# Editing a minibinder against a putative PIN family toxin from Candidatus Paceibacterota

Target, a putative toxin-antitoxin system toxin component: MKKPLVVIDTNIFISGLIIPRGHPYKVIRLWQDARFDVVISEQLLAEIDDVLQRKKIAARYHLTADSIKKITELLLQQGKMTSPSSGKLTVRDPKDQFILDTAFSSSADFLVTGDEDLLVLANGFSLKKLQIVTPKKFIDHISTV

Starting binder: QIYRISFKTKKKFLSRQIALAEEVLREESSNDERKFALEFLEFVLRMARETKEQAEEEGSSGAEELEEKALKYISELKEAIKKNQ

Here is the predicted structure of the unmutated complex.
């Protein structure tokens, strides 16, 4: 089967990067196992840089630092970018709008988020192939195929 | 449409990691902090080498400078770690 193209809400990606358990973490592990491709943004890279600059985290959690390094290397090598354009669905929060526009502009198969304002759109029309899902639902999908 | 991450974007990110290592060398740091910086400079070195072709394709310079700075600070961090056993 063709690998899905996935936009991961930045807070989910960062949570999975720094917390070595839970659903966000499992999503990152599936990506490391090449189960899907990720669309990224300058915002995600900036937030990874902010995490790396917090030396306290690195010194306290050496294993986590090694994981962050490996994930960042993979992201820079394999990650894809897009230039989001407006015009599909409109939402109130500019960050949610940016993520949604990214998903549509990239023709992503999934948008992985915990944001209820985005998840409620899953019941709407005109999403085409895009599925807006929680990390748990995304993991369940990947596991059944 | 999607596209790979440009060399300009990679250079910006990698340069910030070099600056972080320079800060660790300049300030009073623990050996754990030095080892962390060293690991990220080794990553920077690999990425600098892997991106040389991309930099040339995009008409950009700076991959060699990233490599040179990474090697320099790797050497300095290793010396600092040894001296502070």
């Amino acid at each position: 089967m063709k690998k899905p193209l996935v936009v991961i809400d930045t807070n989910i990606f960062i949570s999975g990067l720094i917390i070595p358990r839970g659903h966000p973490y499992k999503v990152i592990r599936l990506w490391q196992d090449a189960r899907f491709d990720v669309v990224i943004s300058e915002q995600l890279l900036a937030e990874i840089d902010d995490v790396l600059q917090r030396k306290k985290i690195a010194a306290r959690y050496h294993l986590t630092a090694d994981s962050i390094k490996k994930i960042t290397e993979l992201l820079l090598q394999q990650g894809k970018m897009t230039s989001p354009s407006s015009g599909k669905l409109t939402v109130r929060d500019p960050k949610d709008q940016f993520i949604l526009d990214t998903a549509f502009s990239s023709s992503a198969d999934f948008l992985v988020t915990g944001d209820e304002d985005l998840l409620v759109l899953a019941n709407g029309f005109s999403l085409k192939k895009l599925q807006i899902v929680t990390p748990k639902k995304f993991i369940d999908h990947i596991s059944t195929v | 449409q999607i596209y790979r991450i440009s060399f300009k974007t990679k250079k910006k990110f990698l340069s910030r990691q070099i600056a972080l290592a320079e800060e660790v060398l300049r300030e009073e740091s623990s050996n754990d902090e030095r080892k962390f910086a060293l690991e990220f400079l080794e990553f920077v070195l690999r990425m600098a080498r892997e991106t040389k072709e991309q930099a040339e394709e995009e008409g950009s310079s700076g991959a060699e400078e990233l490599e040179e700075k990474a090697l320099k600070y790797i050497s300095e961090l290793k010396e600092a770690i040894k001296k502070n056993q």

All structures here were modeled, so every binding effect is a prediction, not a measurement.

## Trial 1: Y3→S

In the Y3→S variant, the binder's predicted hold on the target was about unchanged. In the binder's N-terminal loop, Y3 had packed against target M81 and T82 and hydrogen-bonded to S83. Serine kept only the backbone hydrogen bond to M81, which apparently sufficed here. The starting design remained the incumbent, since only improvements were carried forward.

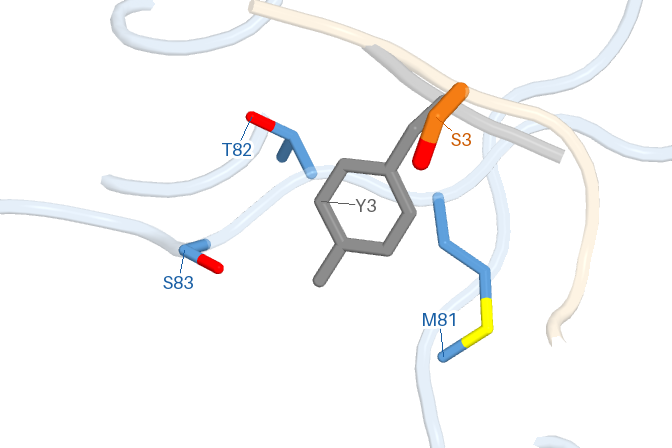
Y3→S beside target M81, T82 and S83, with the old side chain gray, the new one orange and target residues blue. These views use one predicted model apiece and draw its polar contacts as dashes; a bond that most other predictions lack is treated as absent in the text.

## Trial 2: I5→L, F13→L, M47→R

Together, these edits were predicted to bind less tightly than the incumbent. Binder I5, F13 and M47 had all touched target L76, so disturbing that hydrophobic cluster was a plausible cause. The variant had no reliable pose to check.

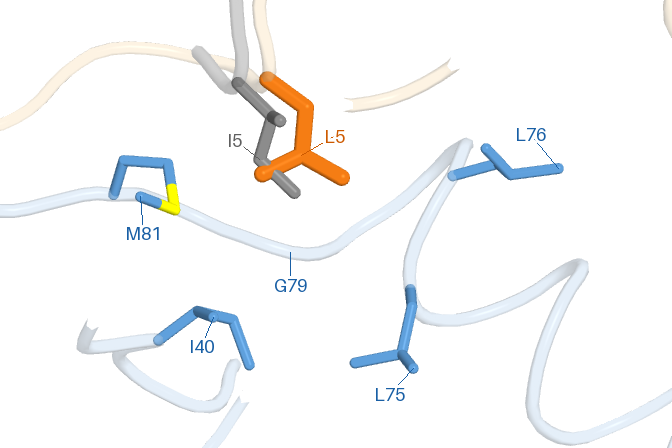
I5→L near target I40, L75, L76, G79 and M81.

## Trial 3: I2→N, T9→F, M47→L

Under these edits, the modeled interface became weaker. Binder I2 had rested on target L5, K80 and S106, T9 had hydrogen-bonded to E42, and M47 had covered L76. Asparagine is less hydrophobic than isoleucine and phenylalanine lacks threonine's hydroxyl, but uncertain docking left the cause open.

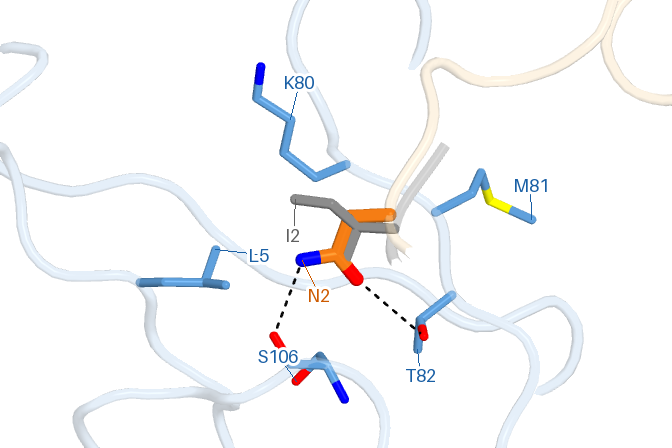
I2→N near target L5, K80, M81, T82 and S106.

## Trial 4: Y3→H, E27→Q, F43→Y

In this variant, the predicted hold was weaker. Binder E27 had only grazed target K55, whereas Y3 had lain along M81 and F43 against K69, T72, E73 and L76. The aromatic changes seemed likelier culprits, although the model could not place the binder confidently.

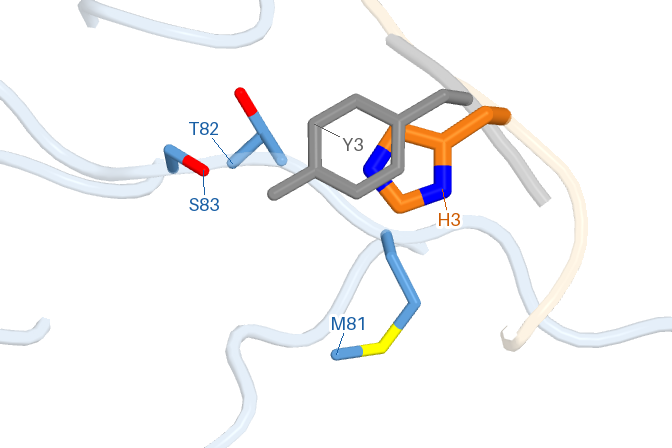
Y3→H beside target M81, T82 and S83.

## Trial 5: I5→V, R16→K, L20→N

This combination was predicted to bind far more tightly and became the incumbent. Binder V5 kept isoleucine's contacts with target I40, L76 and M81 and added G79, while binder T9 gained packing on M81. In helix 1, K16 touched target D49 without arginine's salt bridge. N20 stayed against target Q53 and hydrogen-bonded to D49, though binder positions 20 and 24 both left K55.

A snugger loop and an amide suited to a polar surface could both have helped, but no edit was tested separately.

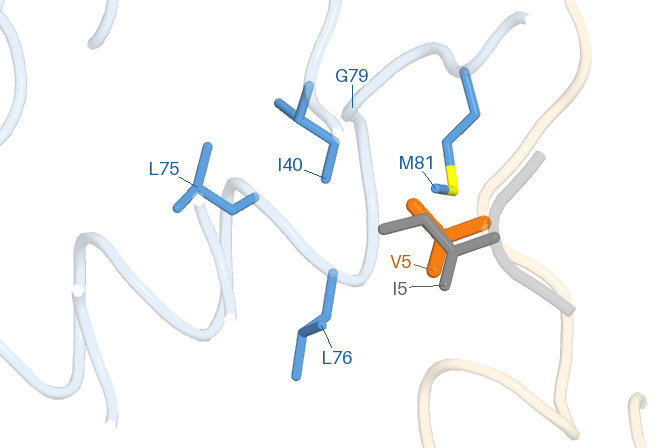
I5→V near target I40, L75, L76, G79 and M81.

## Trial 6: Y3→R

Under Y3→R, the computed interface weakened. Arginine preserved the backbone bond to target M81 but lost the ring's packing and the hydrogen bond to S83. Those contacts may have mattered more in this incumbent, or the charge may have been unwelcome.

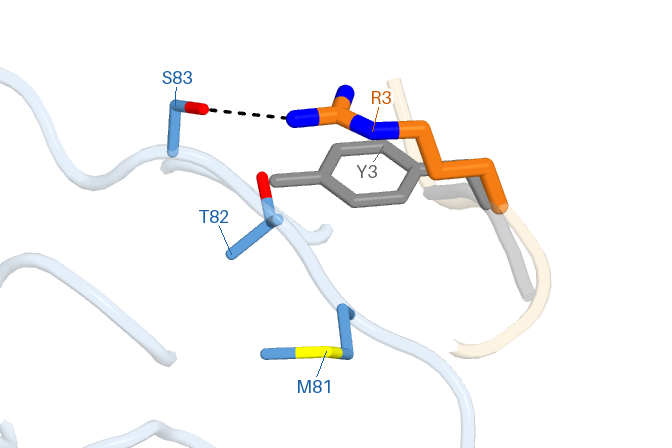
Y3→R beside target M81, T82 and S83.

## Trial 7: K10→W, F40→I, F43→S

With these edits, the predicted hold was far weaker. Binder K10 had hydrogen-bonded to target Q77 and the L76 backbone. In helix 2, F40 had covered target L52 and K69, and F43 had covered K69, T72 and E73. Removing both rings probably cost packing, but no dependable pose emerged.

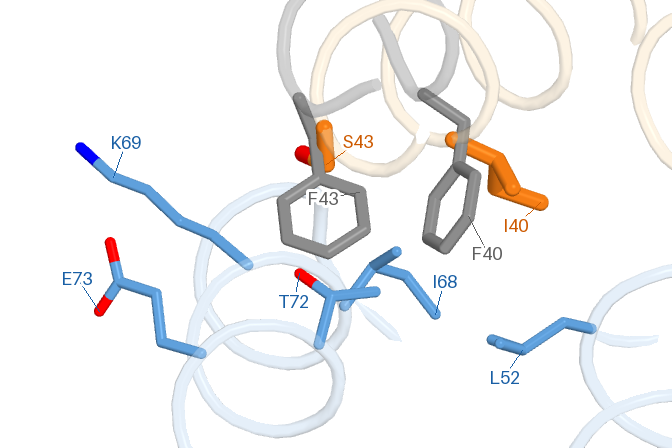
F40→I and F43→S facing target L52, I68, K69, T72 and E73.

## Trial 8: V5→M, K10→V, F43→T

This variant was expected to bind far less tightly. It lengthened the side chain nestled against target I40 and M81, removed the amine that bonded to L76 and Q77, and took the ring off T72. Any of these could have hurt, and the binder's placement was too uncertain to say which.

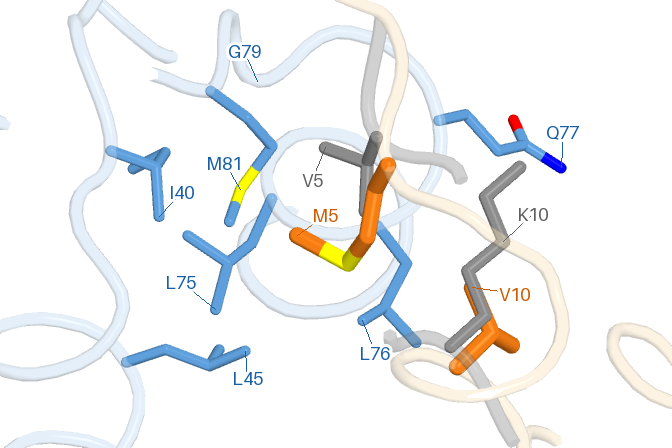
V5→M and K10→V near target I40, L45, L75, L76, Q77, G79 and M81.

## Trial 9: F40→W

Under F40→W, the predicted interface became far stronger, making this the incumbent. Tryptophan retained phenylalanine's packing on target L52 and K69 and also reached I68 and T72. The larger ring presumably filled this largely nonpolar patch better, outweighing binder K16's lost packing on target D49.

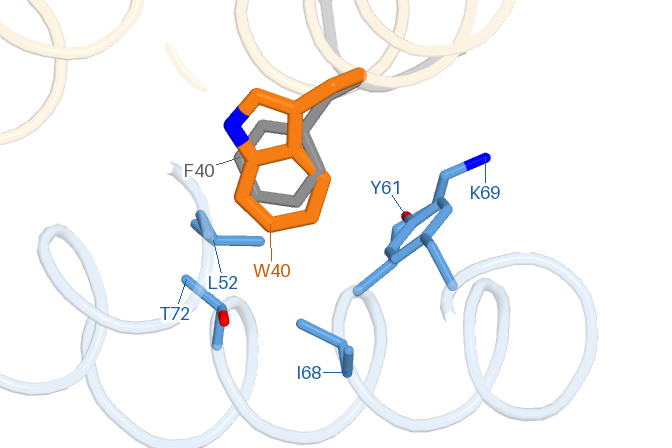
F40→W facing target L52, Y61, I68, K69 and T72.

## Trial 10: N20→V, F36→V, R46→W

In this variant, the modeled hold was far weaker. Binder V20 could not make asparagine's hydrogen bond to target D49, V36 lost the ring's contact with Y61, and W46 gave up the salt bridge to E73. With several interactions gone at once, blame could not be assigned.

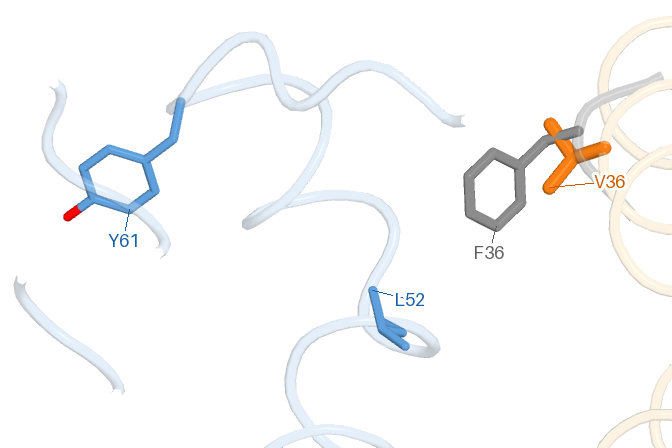
F36→V near target L52 and Y61.

## Trial 11: Q1→H

Taken alone, Q1→H was predicted to bind about as tightly as the incumbent and was not kept. The binder's first residue retained its backbone hydrogen bond to target T82 and added one to S105. Main-chain contacts like these probably depended little on the side chain.

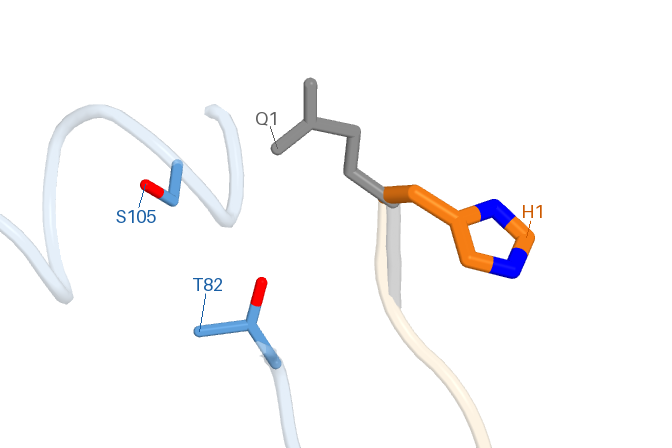
Q1→H beside target T82 and S105.

## Trial 12: F43→Q

Under F43→Q, the computed interface became far weaker. Glutamine still touched target K69 but lost T72 and E73. Binder W40 also lost target I68, and binder M47 lost L76, suggesting that the phenyl ring helped seat its neighbors along helix 2.

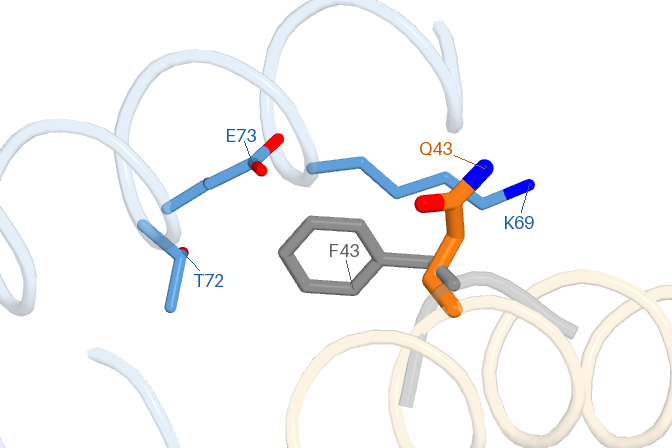
F43→Q facing target K69, T72 and E73.

## Trial 13: W40→M

In the W40→M variant, the predicted hold was weaker. Methionine reached target I68 and K69 but not L52 or T72. Other contacts shifted too, including binder F13 leaving target I48. A flexible chain seemed a poor substitute for the broad indole.

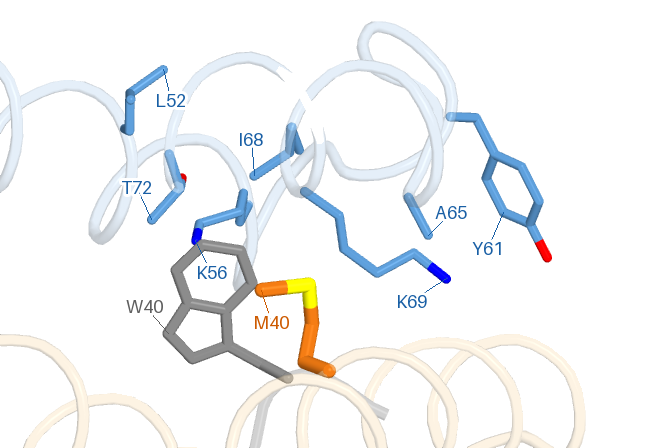
W40→M near target L52, K56, Y61, A65, I68, K69 and T72.

## Trial 14: Y3→S

Retried on the current incumbent, Y3→S was predicted to bind less tightly. Serine again kept only the backbone bond to target M81. The same contact losses had been tolerated in trial 1, so tyrosine's value apparently depended on the rest of the binder, in a way the contacts did not explain.

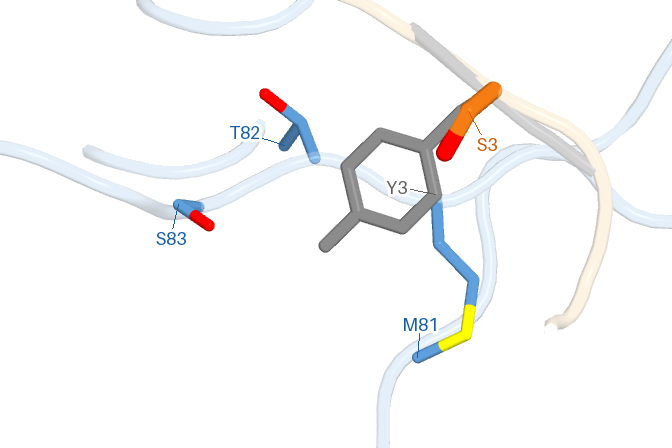
Y3→S beside target M81, T82 and S83.

## Trial 15: R4→Y, F13→Y, F36→V

Under these edits, the modeled interface became far weaker. Binder Y4 gained packing on target K80, but Y13 lost L45, I48 and L76, touching D49 and T72. Binder V36 again missed target Y61, and N20 lost D49 and Q53. The hydroxyl at position 13 may have suited its hydrophobic site poorly, though that edit was not isolated.

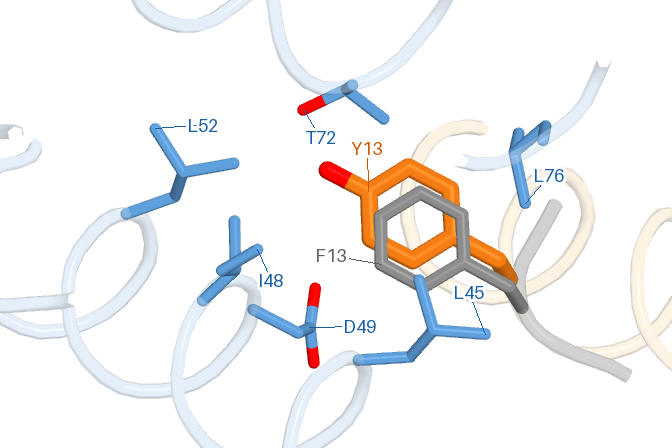
F13→Y facing target L45, I48, D49, L52, T72 and L76.

## Trial 16: Y3→L, K16→Y, E39→D

In this variant, the predicted hold was far weaker. Binder L3 kept only the backbone bond to target M81, and Y16 lost the salt bridge that K16 made with D49 in this incumbent. Binder D39 remained paired with target K69, moved away from the like-charged D66 and hydrogen-bonded to Y61. The first two edits therefore looked more costly.

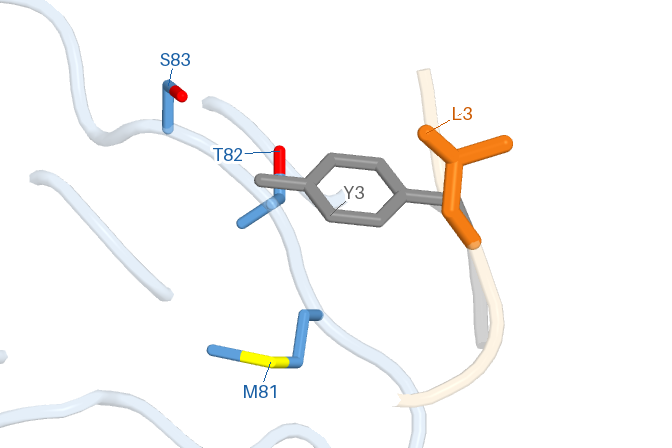
Y3→L beside target M81, T82 and S83.

## Trial 17: I2→V, Y3→H, F43→Y

This combination was expected to bind far less tightly. Binder V2 traded target L5 for M81, and H3 lost T82 and S83. Binder Y43 hydrogen-bonded to target D66 but left T72 and E73. As with F43→Q, binder W40 and M47 lost target I68 and L76, hinting that position 43 contributed.

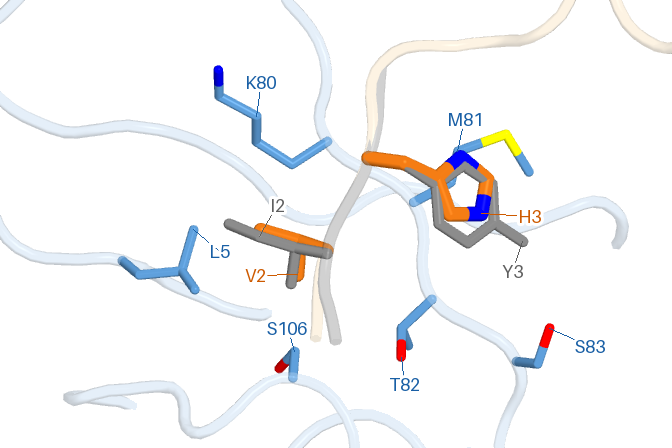
I2→V and Y3→H near target L5, K80, M81, T82, S83 and S106.

## The final design

The best design came from trial 9. It carried I5→V, R16→K, L20→N and F40→W and was predicted to bind far more tightly than the start, with a confidently modeled interface.

Final binder: QIYRVSFKTKKKFLSKQIANAEEVLREESSNDERKFALEWLEFVLRMARETKEQAEEEGSSGAEELEEKALKYISELKEAIKKNQ

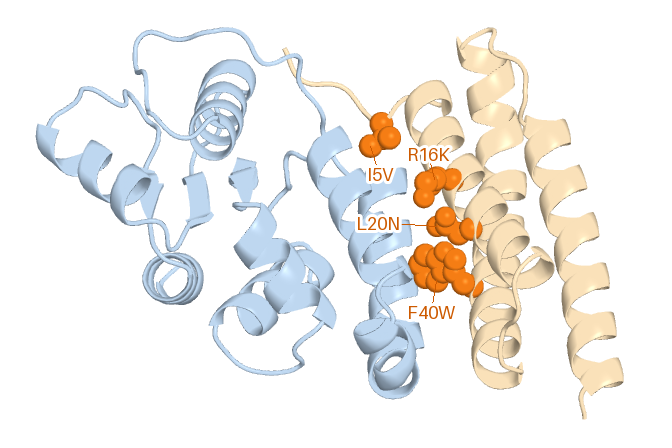
The final complex, with the target pale blue, the binder pale orange and side chains that differ from the start as orange spheres.

## What this target wants

The predictions most clearly favored two aromatics on binder helix 2: W40 across target L52, I68, K69 and T72, and F43 against K69, T72 and E73. In the N-terminal loop, they favored backbone pairing with target M81, with binder Y3 adding packing and a hydrogen bond to S83. Position 1 accepted either glutamine or histidine.

With evidence only from combined edits, the predictions also favored a compact V5 near target I40 and M81, a nonpolar F13 against L45, I48 and L76, and F36 on Y61. Around these sat polar partners: binder K10 for the target's L76 backbone, K16 and N20 for D49, and R46 for E73.

The models argued against replacing W40 with a slimmer chain, putting a polar group at position 43, or giving up Y3 once the rest of the interface had improved.